Nanobody substitutions against an mRNA interferase

The nanobody covers the C-terminal helix and tail of an mRNA interferase from Bdellovibrionota, along with a neighbouring loop and a little of one strand. Nothing here comes from an experiment: all structures and effects on binding are a model's predictions.

Target sequence: MLRGEVWSVALNPTKGSEQEGLRPAVIVSPDSMNKALDTKVVVPLTSKIKKWPSRVNTDFKNSKGQAMCEQIRTVSSKRLVKNLGILSDGEVVEVLSVLHALYGQP

Starting nanobody: QVQLVESGGGLVQAGGSLRLSCVVSGSISRIDRMGWYRQAPGKQRELVAAITSRGRTYYVDSVKGRFTISKDNAKKTVYLQMNSLKPEDTADYFCNLYSFSPEALVVWGQGTQVTVSS

A model of the two together, with the target as the first chain:
């Protein structure tokens, strides 16, 4: 489980009668943390496009979408179900730069 | 209204240098991030470099060591110094800015063409 990998992730357990859908998410935590801890930090991917500065456009396996930096969260590695591939270097760099702009001192 | 104007593109021989400028005009209270992107014909627009309000820089691997992003806050300008240019760097180059406050804003420039001949 390395930074830049996209996994199928169980982000929010469904309550009631509906089965939770899995969502693709990119690992953004550093690899030293990924190797040492069970916890990963992920940014979910979506096909629902919005023109927000927290959104990074992606083209993952020829499917256009966005990384939702505003929905960054931690998950246990047990929630990482299947490795779907890896984002390009440019997409990973863009996600990281946007995360810093969101949380960095102005 | 906020506008971005790129300049500095042109035709250059492989191994040469160009400096792109992107000037922010209009009223904006806060710039949280500026970036340079490029788009070759038939390809997706991709990030090249970014700089945050506090000056932290990011580069894609294909340009590390050759390109430098910088800014001049007084002139509301971001630069991309491009050295050791390769034919693969041929693209339309766009700047953008992100502002998260007071309202979320993303602004793009119209682009400047860079052509690197072999």
């Amino acid at each position: 489980m390395l930074r830049g990998e996209v996994w199928s992730v169980a982000l929010n357990p469904t309550k009631g009668s509906e089965q939770e859908g899995l969502r693709p998410a990119v690992i953004v935590s550093p690899d030293s943390m990924n190797k040492a801890l069970d916890t990963k930090v992920v940014v979910p991917l979506t096909s629902k496009i919005k023109k927000w500065p927290s959104r990074v456009n992606t083209d993952f396996k020829n499917s256009k979408g966005q990384a939702m930096c505003e929905q960054i969260r931690t998950v246990s590695s047990k929630r990482l179900v299947k490795n779907l591939g890896i984002l390009s270097d440019g997409e990973v760099v863009e996600v990281l730069s946007v995360l810093h702009a969101l949380y960095g001192q102005p | 209204q906020v506008q971005l104007v790129e300049s500095g593109g042109g035709l250059v021989q492989a191994g040469g240098s160009l400096r792109l400028s992107c000037v922010v005009s209009g009223s904006i209270s806060r710039i949280d991030r500026m970036g340079w992107y490029r788009q070759a014909p038939g390809k997706q627009r991709e990030l090249v470099a970014a700089i945050t309000s506090r000056g932290r820089t990011y580069y894609v691997d294909s340009v590390k060591g050759r390109f430098t992003i910088s800014k001049d806050n007084a002139k509301k300008t971001v630069y991309l110094q491009m050295n050791s240019l390769k034919p693969e760097d041929t693209a339309d180059y766009f700047c953008n800015l992100y502002s998260f406050s007071p309202e979320a804003l993303v602004v793009w420039g119209q682009g400047t063409q860079v052509t690197v001949s072999s």

Numbering runs sequentially along each chain, without an antibody scheme. The nanobody's framework meets the target helix at Asp89, Val93 and Glu94. Its binding loops CDR1 and CDR2 cover the stretch from target Ser97 to Pro106, while CDR3 touches both the helix and the target's loop residue Pro53. Each candidate is made from, and compared with, the template, meaning the best design so far.

What does R30Y/A104V do to the starting nanobody? Arg30 in CDR1 rests against target Pro106, and Ala104 in CDR3 against target Pro53.

Result: Predicted affinity decreases, and the template stays. The model cannot place this candidate reliably, so no contacts explain the loss, and this comparison cannot separate the two substitutions.

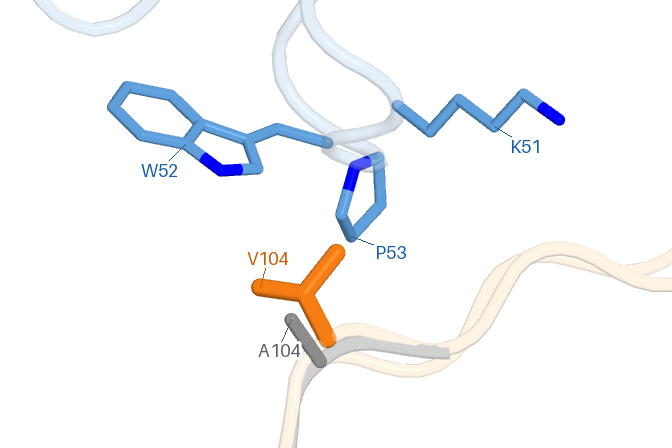
A104V is overlaid on the template's pose near target Lys51, Trp52 and Pro53, with the old side chain gray, the new one orange and target residues blue. Each close-up shows one of several predicted models, with close polar atoms joined by dashes; the text goes by what most predictions agree on, which may be fewer bonds.

How does T52I/Y58F fare in CDR2? Thr52 only grazes target Ser97, while Tyr58 lies against target Ser97 and His100 and hydrogen-bonds to the histidine.

Result: The candidate ranks higher and becomes the template. Ile52 reaches target His100 and Ala101, Phe58 keeps the ring's contacts, and nanobody Arg56 now supplies a hydrogen bond to His100. Added nonpolar contact with the helix probably helps, though this comparison credits neither substitution alone.

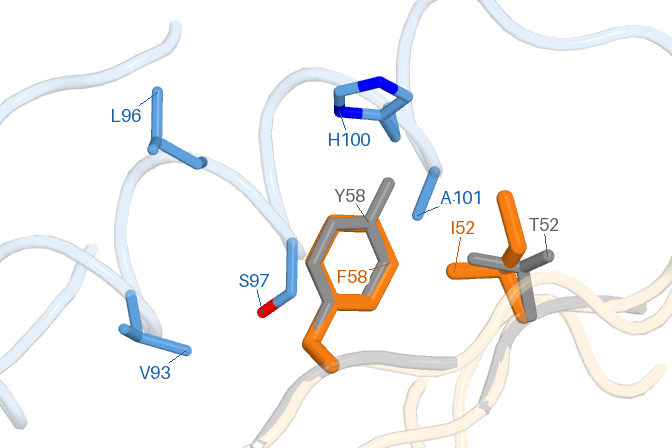
T52I/Y58F is shown with target Ser97, His100 and Ala101.

What follows from A50I/S53D, also in CDR2? Ala50 sits just within reach of target Ser97, and Ser53 hydrogen-bonds to the backbone of target Gln105.

Result: The predicted effect is strongly negative, and neither substitution is kept. No dependable binding geometry emerges. Isoleucine may crowd the helix, or aspartate may fail to replace serine's hydrogen bond.

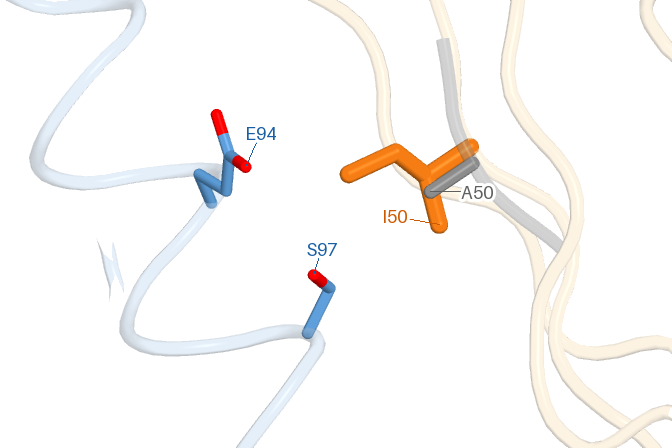
A50I appears beside target Glu94 and Ser97.

How does the interface respond to D32Y/Y98R? Asp32 in CDR1 lightly touches target Ala101, and Tyr98 in CDR3 presses against target Pro53 and Val98.

Result: Predicted affinity decreases sharply, so the template stands. The modelled complex is uncertain. A charged arginine may suit those nonpolar target residues poorly, but the bulky tyrosine at position 32 could also be responsible.

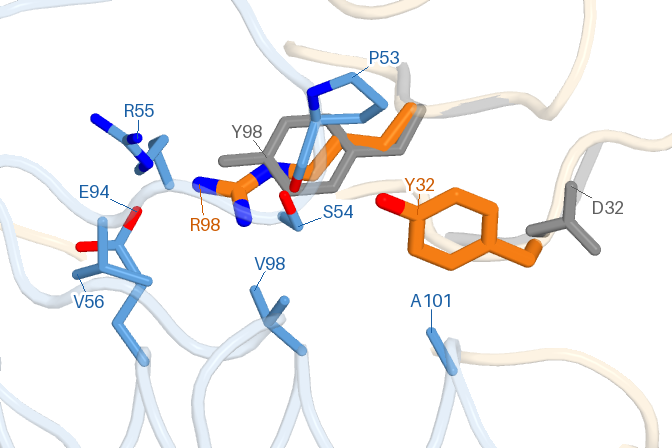
D32Y/Y98R is overlaid on the template's pose near target Pro53, Glu94, Val98 and Ala101.

What happens with A104V/L105F in CDR3? Ala104 contacts target Pro53, which Leu105 only brushes.

Result: The pair is predicted to be tolerated, ranking about level with the template, and is not adopted. Val104 still meets the proline and Phe105 hardly does, so the extra bulk seems to add little. This also suggests that R30Y caused the earlier loss with R30Y/A104V.

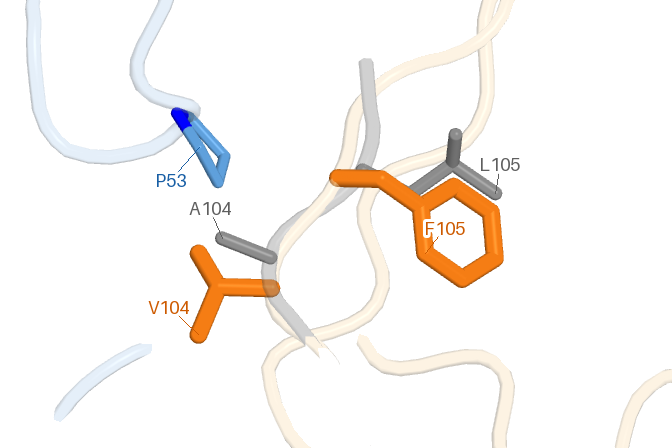
A104V/L105F is shown next to target Pro53.

What does S99G do on its own? Ser99 in CDR3 makes only marginal contact with target Pro53.

Result: This candidate ranks far lower and is set aside, with no reliable placement on the target. So faint a contact does not explain the loss. Serine may help shape CDR3, a role that flexible glycine could fill poorly.

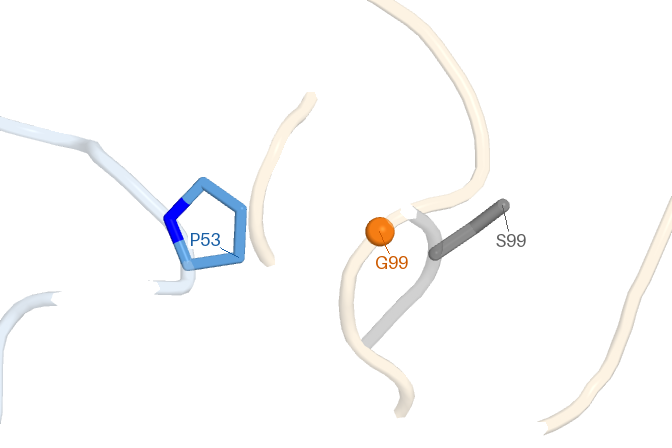
S99G is overlaid on the template's pose beside target Pro53.

How does R33I/R54P compare with the template? Arg33 in CDR1 hydrogen-bonds to target Ser97 and lies across Val98 and Ala101, while Arg54 in CDR2 leans on target Gln105.

Result: The pair is predicted to be severely damaging and is dropped. The model finds no convincing arrangement. Isoleucine cannot make arginine's side-chain hydrogen bond, and proline may distort CDR2; either could account for the outcome.

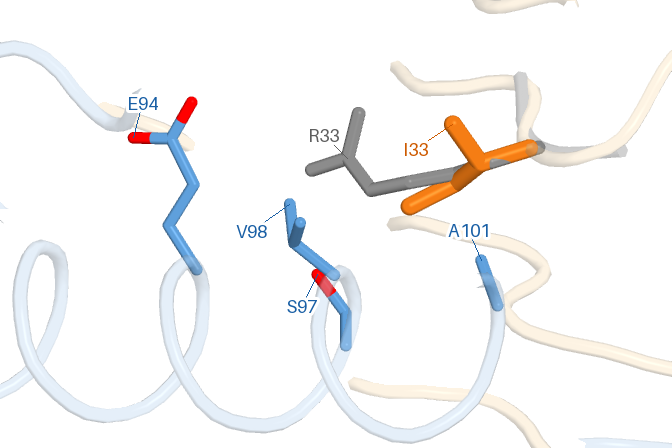
R33I is overlaid on the template's pose near target Glu94, Ser97, Val98 and Ala101.

What comes of R30Q/S99I? Nanobody Arg30 meets the target's terminal Pro106, and nanobody Ser99 skims target Pro53.

Result: A large decrease in predicted affinity leaves the template unchanged. New contacts cannot be assigned with confidence. The loss fits a structural need for serine at position 99, although R30Q may contribute.

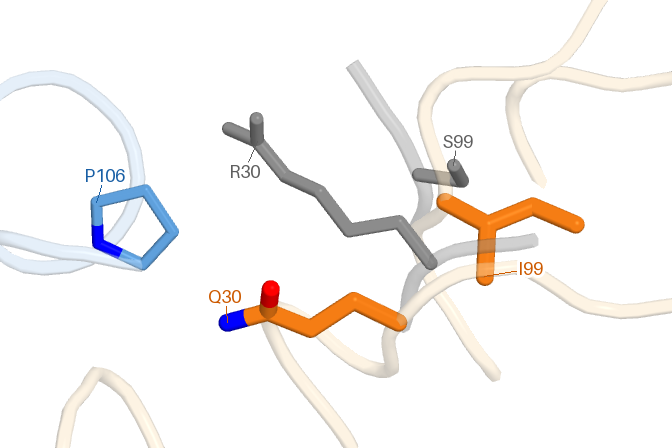
R30Q/S99I is overlaid on the template's pose, with target Pro106 drawn.

Where does R33P/F100Y rank? Nanobody Arg33 engages target Ser97, Val98 and Ala101, and Phe100 in CDR3 nestles among target Pro53, Ala101 and Leu102.

Result: It ranks far lower and is discarded, lacking a trustworthy modelled complex. Proline removes arginine's reach and restricts the backbone, while tyrosine brings a hydroxyl to a nonpolar patch. Both are plausible costs.

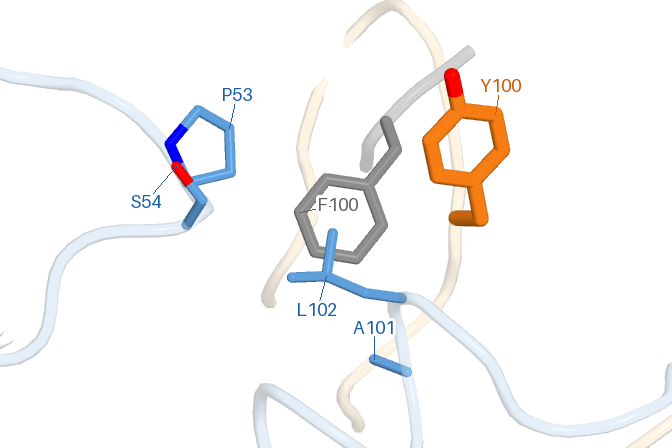
F100Y is shown among target Pro53, Ser54, Ala101 and Leu102.

What is the effect of F58N? The ring of nanobody Phe58 covers target Ser97 and His100, about one helical turn apart.

Result: The predicted effect is strongly negative, and Phe58 stays. Asn58 touches Ser97 but no longer His100, and nanobody Arg33 gains packing against Ser97. The small polar side chain apparently cannot span this face of the helix as an aromatic ring does.

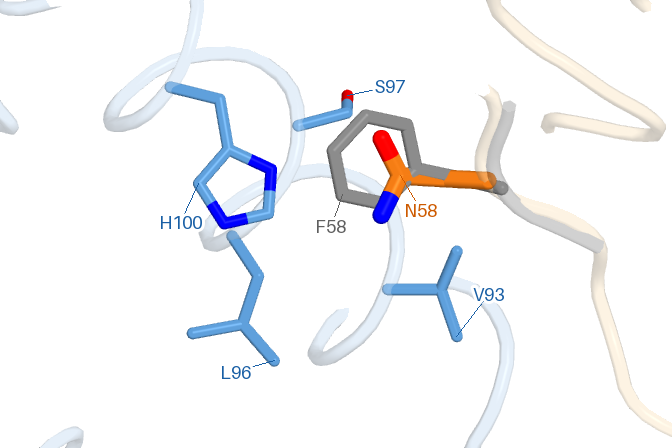
F58N appears with target Val93, Leu96, Ser97 and His100.

How do the aromatic substitutions R33Y/R54F fare? Nanobody Arg33 bonds to target Ser97 and contacts Val98 and Ala101, while nanobody Arg54 touches target Gln105.

Result: Predicted affinity decreases steeply, and both arginines remain. The candidate's position on the target is unresolved. Rigid rings may be poor substitutes for flexible, charged side chains, though the loss cannot be assigned to one site.

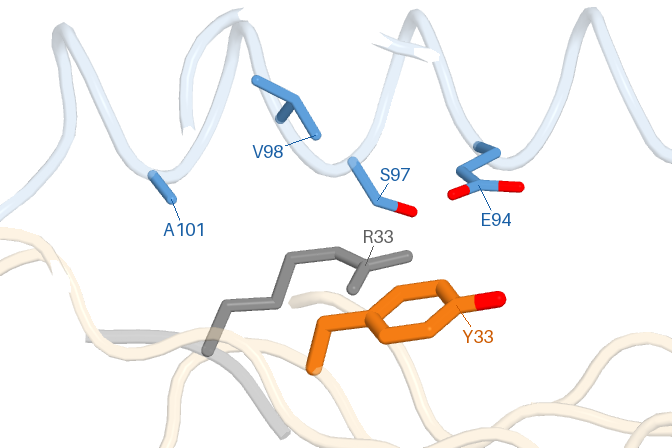
R33Y is shown with target Glu94, Ser97, Val98 and Ala101.

What does S99D change? It puts a negative charge in CDR3, where Ser99 scarcely reaches target Pro53.

Result: The substitution is predicted to be highly damaging and is not kept. Again there is no dependable complex to inspect. With glycine and aspartate each unfavourable alone, serine's small, neutral hydroxyl group may matter within the nanobody itself.

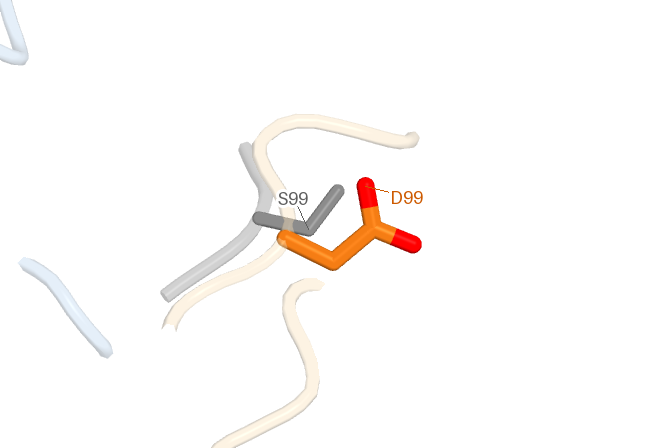
S99D is overlaid on the template's pose, with no target residue near enough to draw.

What happens with E103K/A104G in CDR3? Glu103 has no consistent contact with the target, and Ala104 rests on target Pro53.

Result: Predicted affinity increases, making this the template. Lys103 finds no steady partner, and Gly104 only grazes the proline. Nanobody Arg30 and Arg33 also lose their packing against target Pro106 and Ala101, respectively. These contacts do not explain the gain; altered charge or backbone freedom in CDR3 might.

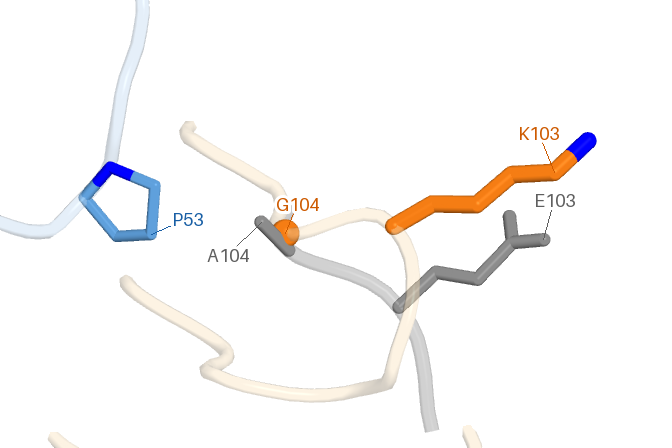
E103K/A104G is shown near target Pro53.

How does Y98I compare? In the current template, the CDR3 residue Tyr98 lies against target Pro53 and Val98.

Result: It is predicted to be strongly advantageous and is carried forward. Ile98 keeps both contacts. Nanobody Arg30 and Arg33 regain their packing on target Pro106 and Ala101, and nanobody Ser53 gains a hydrogen bond to the backbone of target Gln105. A compact nonpolar side chain probably fits between loop and helix better than a longer, more polar one, letting CDR1 and CDR2 settle.

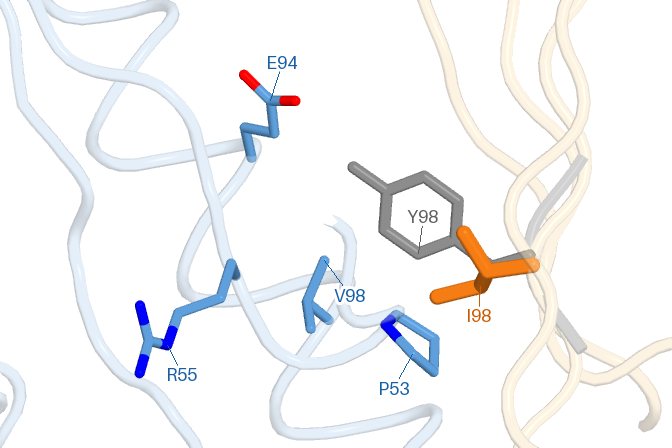
Y98I appears among target Pro53, Arg55, Glu94 and Val98.

What does R33V/L105M do? Nanobody Arg33 now lies along target Ser97, Val98 and Ala101, still hydrogen-bonded to the serine, while Leu105 in CDR3 brushes target Pro53.

Result: The candidate ranks far lower, cannot be placed reliably and is dropped. Losing Arg33 is the likelier cause, since every candidate lacking it fares badly and position 105 has accepted phenylalanine. Arg33 is never replaced alone, however.

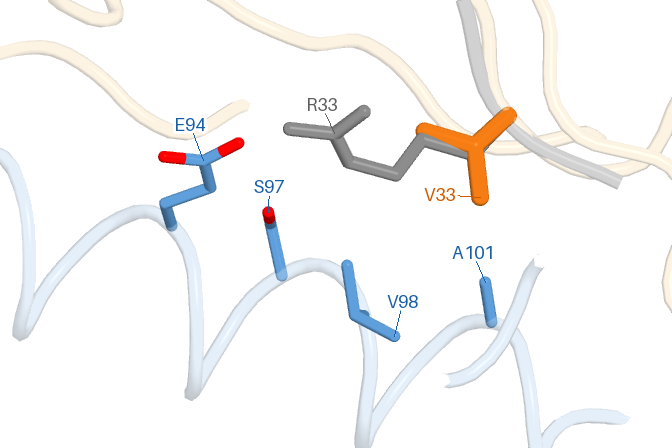
R33V is overlaid on the template's pose near target Glu94, Ser97, Val98 and Ala101.

What follows from F58Y, which restores the starting residue? Nanobody Phe58 sits against target Ser97 and His100.

Result: The predicted effect is negative, so phenylalanine stays. Tyr58 keeps the packing and hydrogen-bonds to His100, but nanobody Arg56 loses its own bond to that histidine. The two side chains seem to compete for one partner, so a new hydrogen bond need not be a net gain.

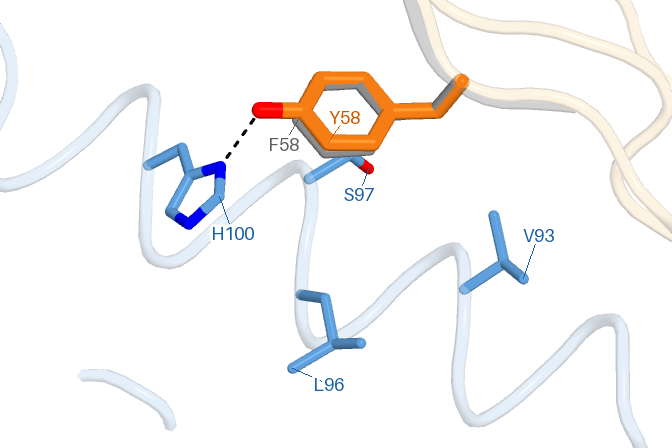
F58Y is shown with target Val93, Leu96, Ser97 and His100.

The best design overall carries T52I/Y58F/Y98I/E103K/A104G. It ranks far higher than the starting nanobody, and its interface is modelled with confidence.

Final nanobody: QVQLVESGGGLVQAGGSLRLSCVVSGSISRIDRMGWYRQAPGKQRELVAAIISRGRTFYVDSVKGRFTISKDNAKKTVYLQMNSLKPEDTADYFCNLISFSPKGLVVWGQGTQVTVSS

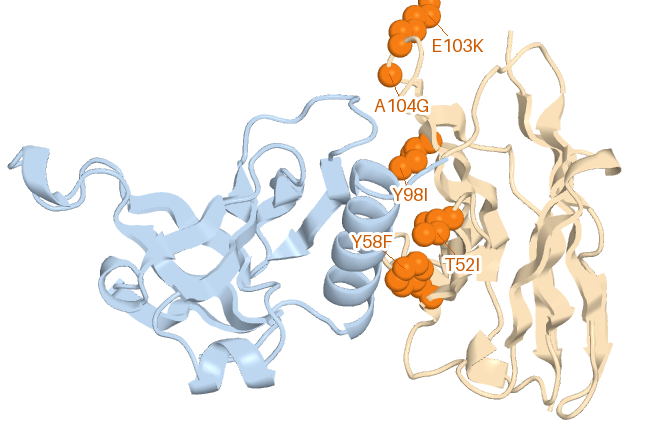
The whole final complex shows the target in pale blue and the nanobody in pale orange, with side chains that differ from the start as orange spheres.

Against this target, the predictions favor nonpolar packing bordered by hydrogen bonds. Where target Pro53 meets the helix, they favor a compact hydrophobic side chain at nanobody position 98, with Phe100 alongside covering target Ala101 and Leu102. Around target His100, they favor an aromatic ring without a hydroxyl at position 58, accompanied by Ile52 and a hydrogen bond from nanobody Arg56.

They also support keeping the long, polar Arg33 against target Ser97, and nanobody Arg30, Ser53 and Arg54 along the target's tail, though this evidence comes from paired substitutions. Lys103 and Gly104 in CDR3 are likewise favored only as a pair. Framework residues Tyr37, Gln44, Leu47 and Asp61 contact the target but remain untested.

The predictions argue against a small polar residue at nanobody position 58 and against replacing Ser99, despite its slight contact with the target. More tentatively, they discourage a charge at position 98 and any replacement of Arg33.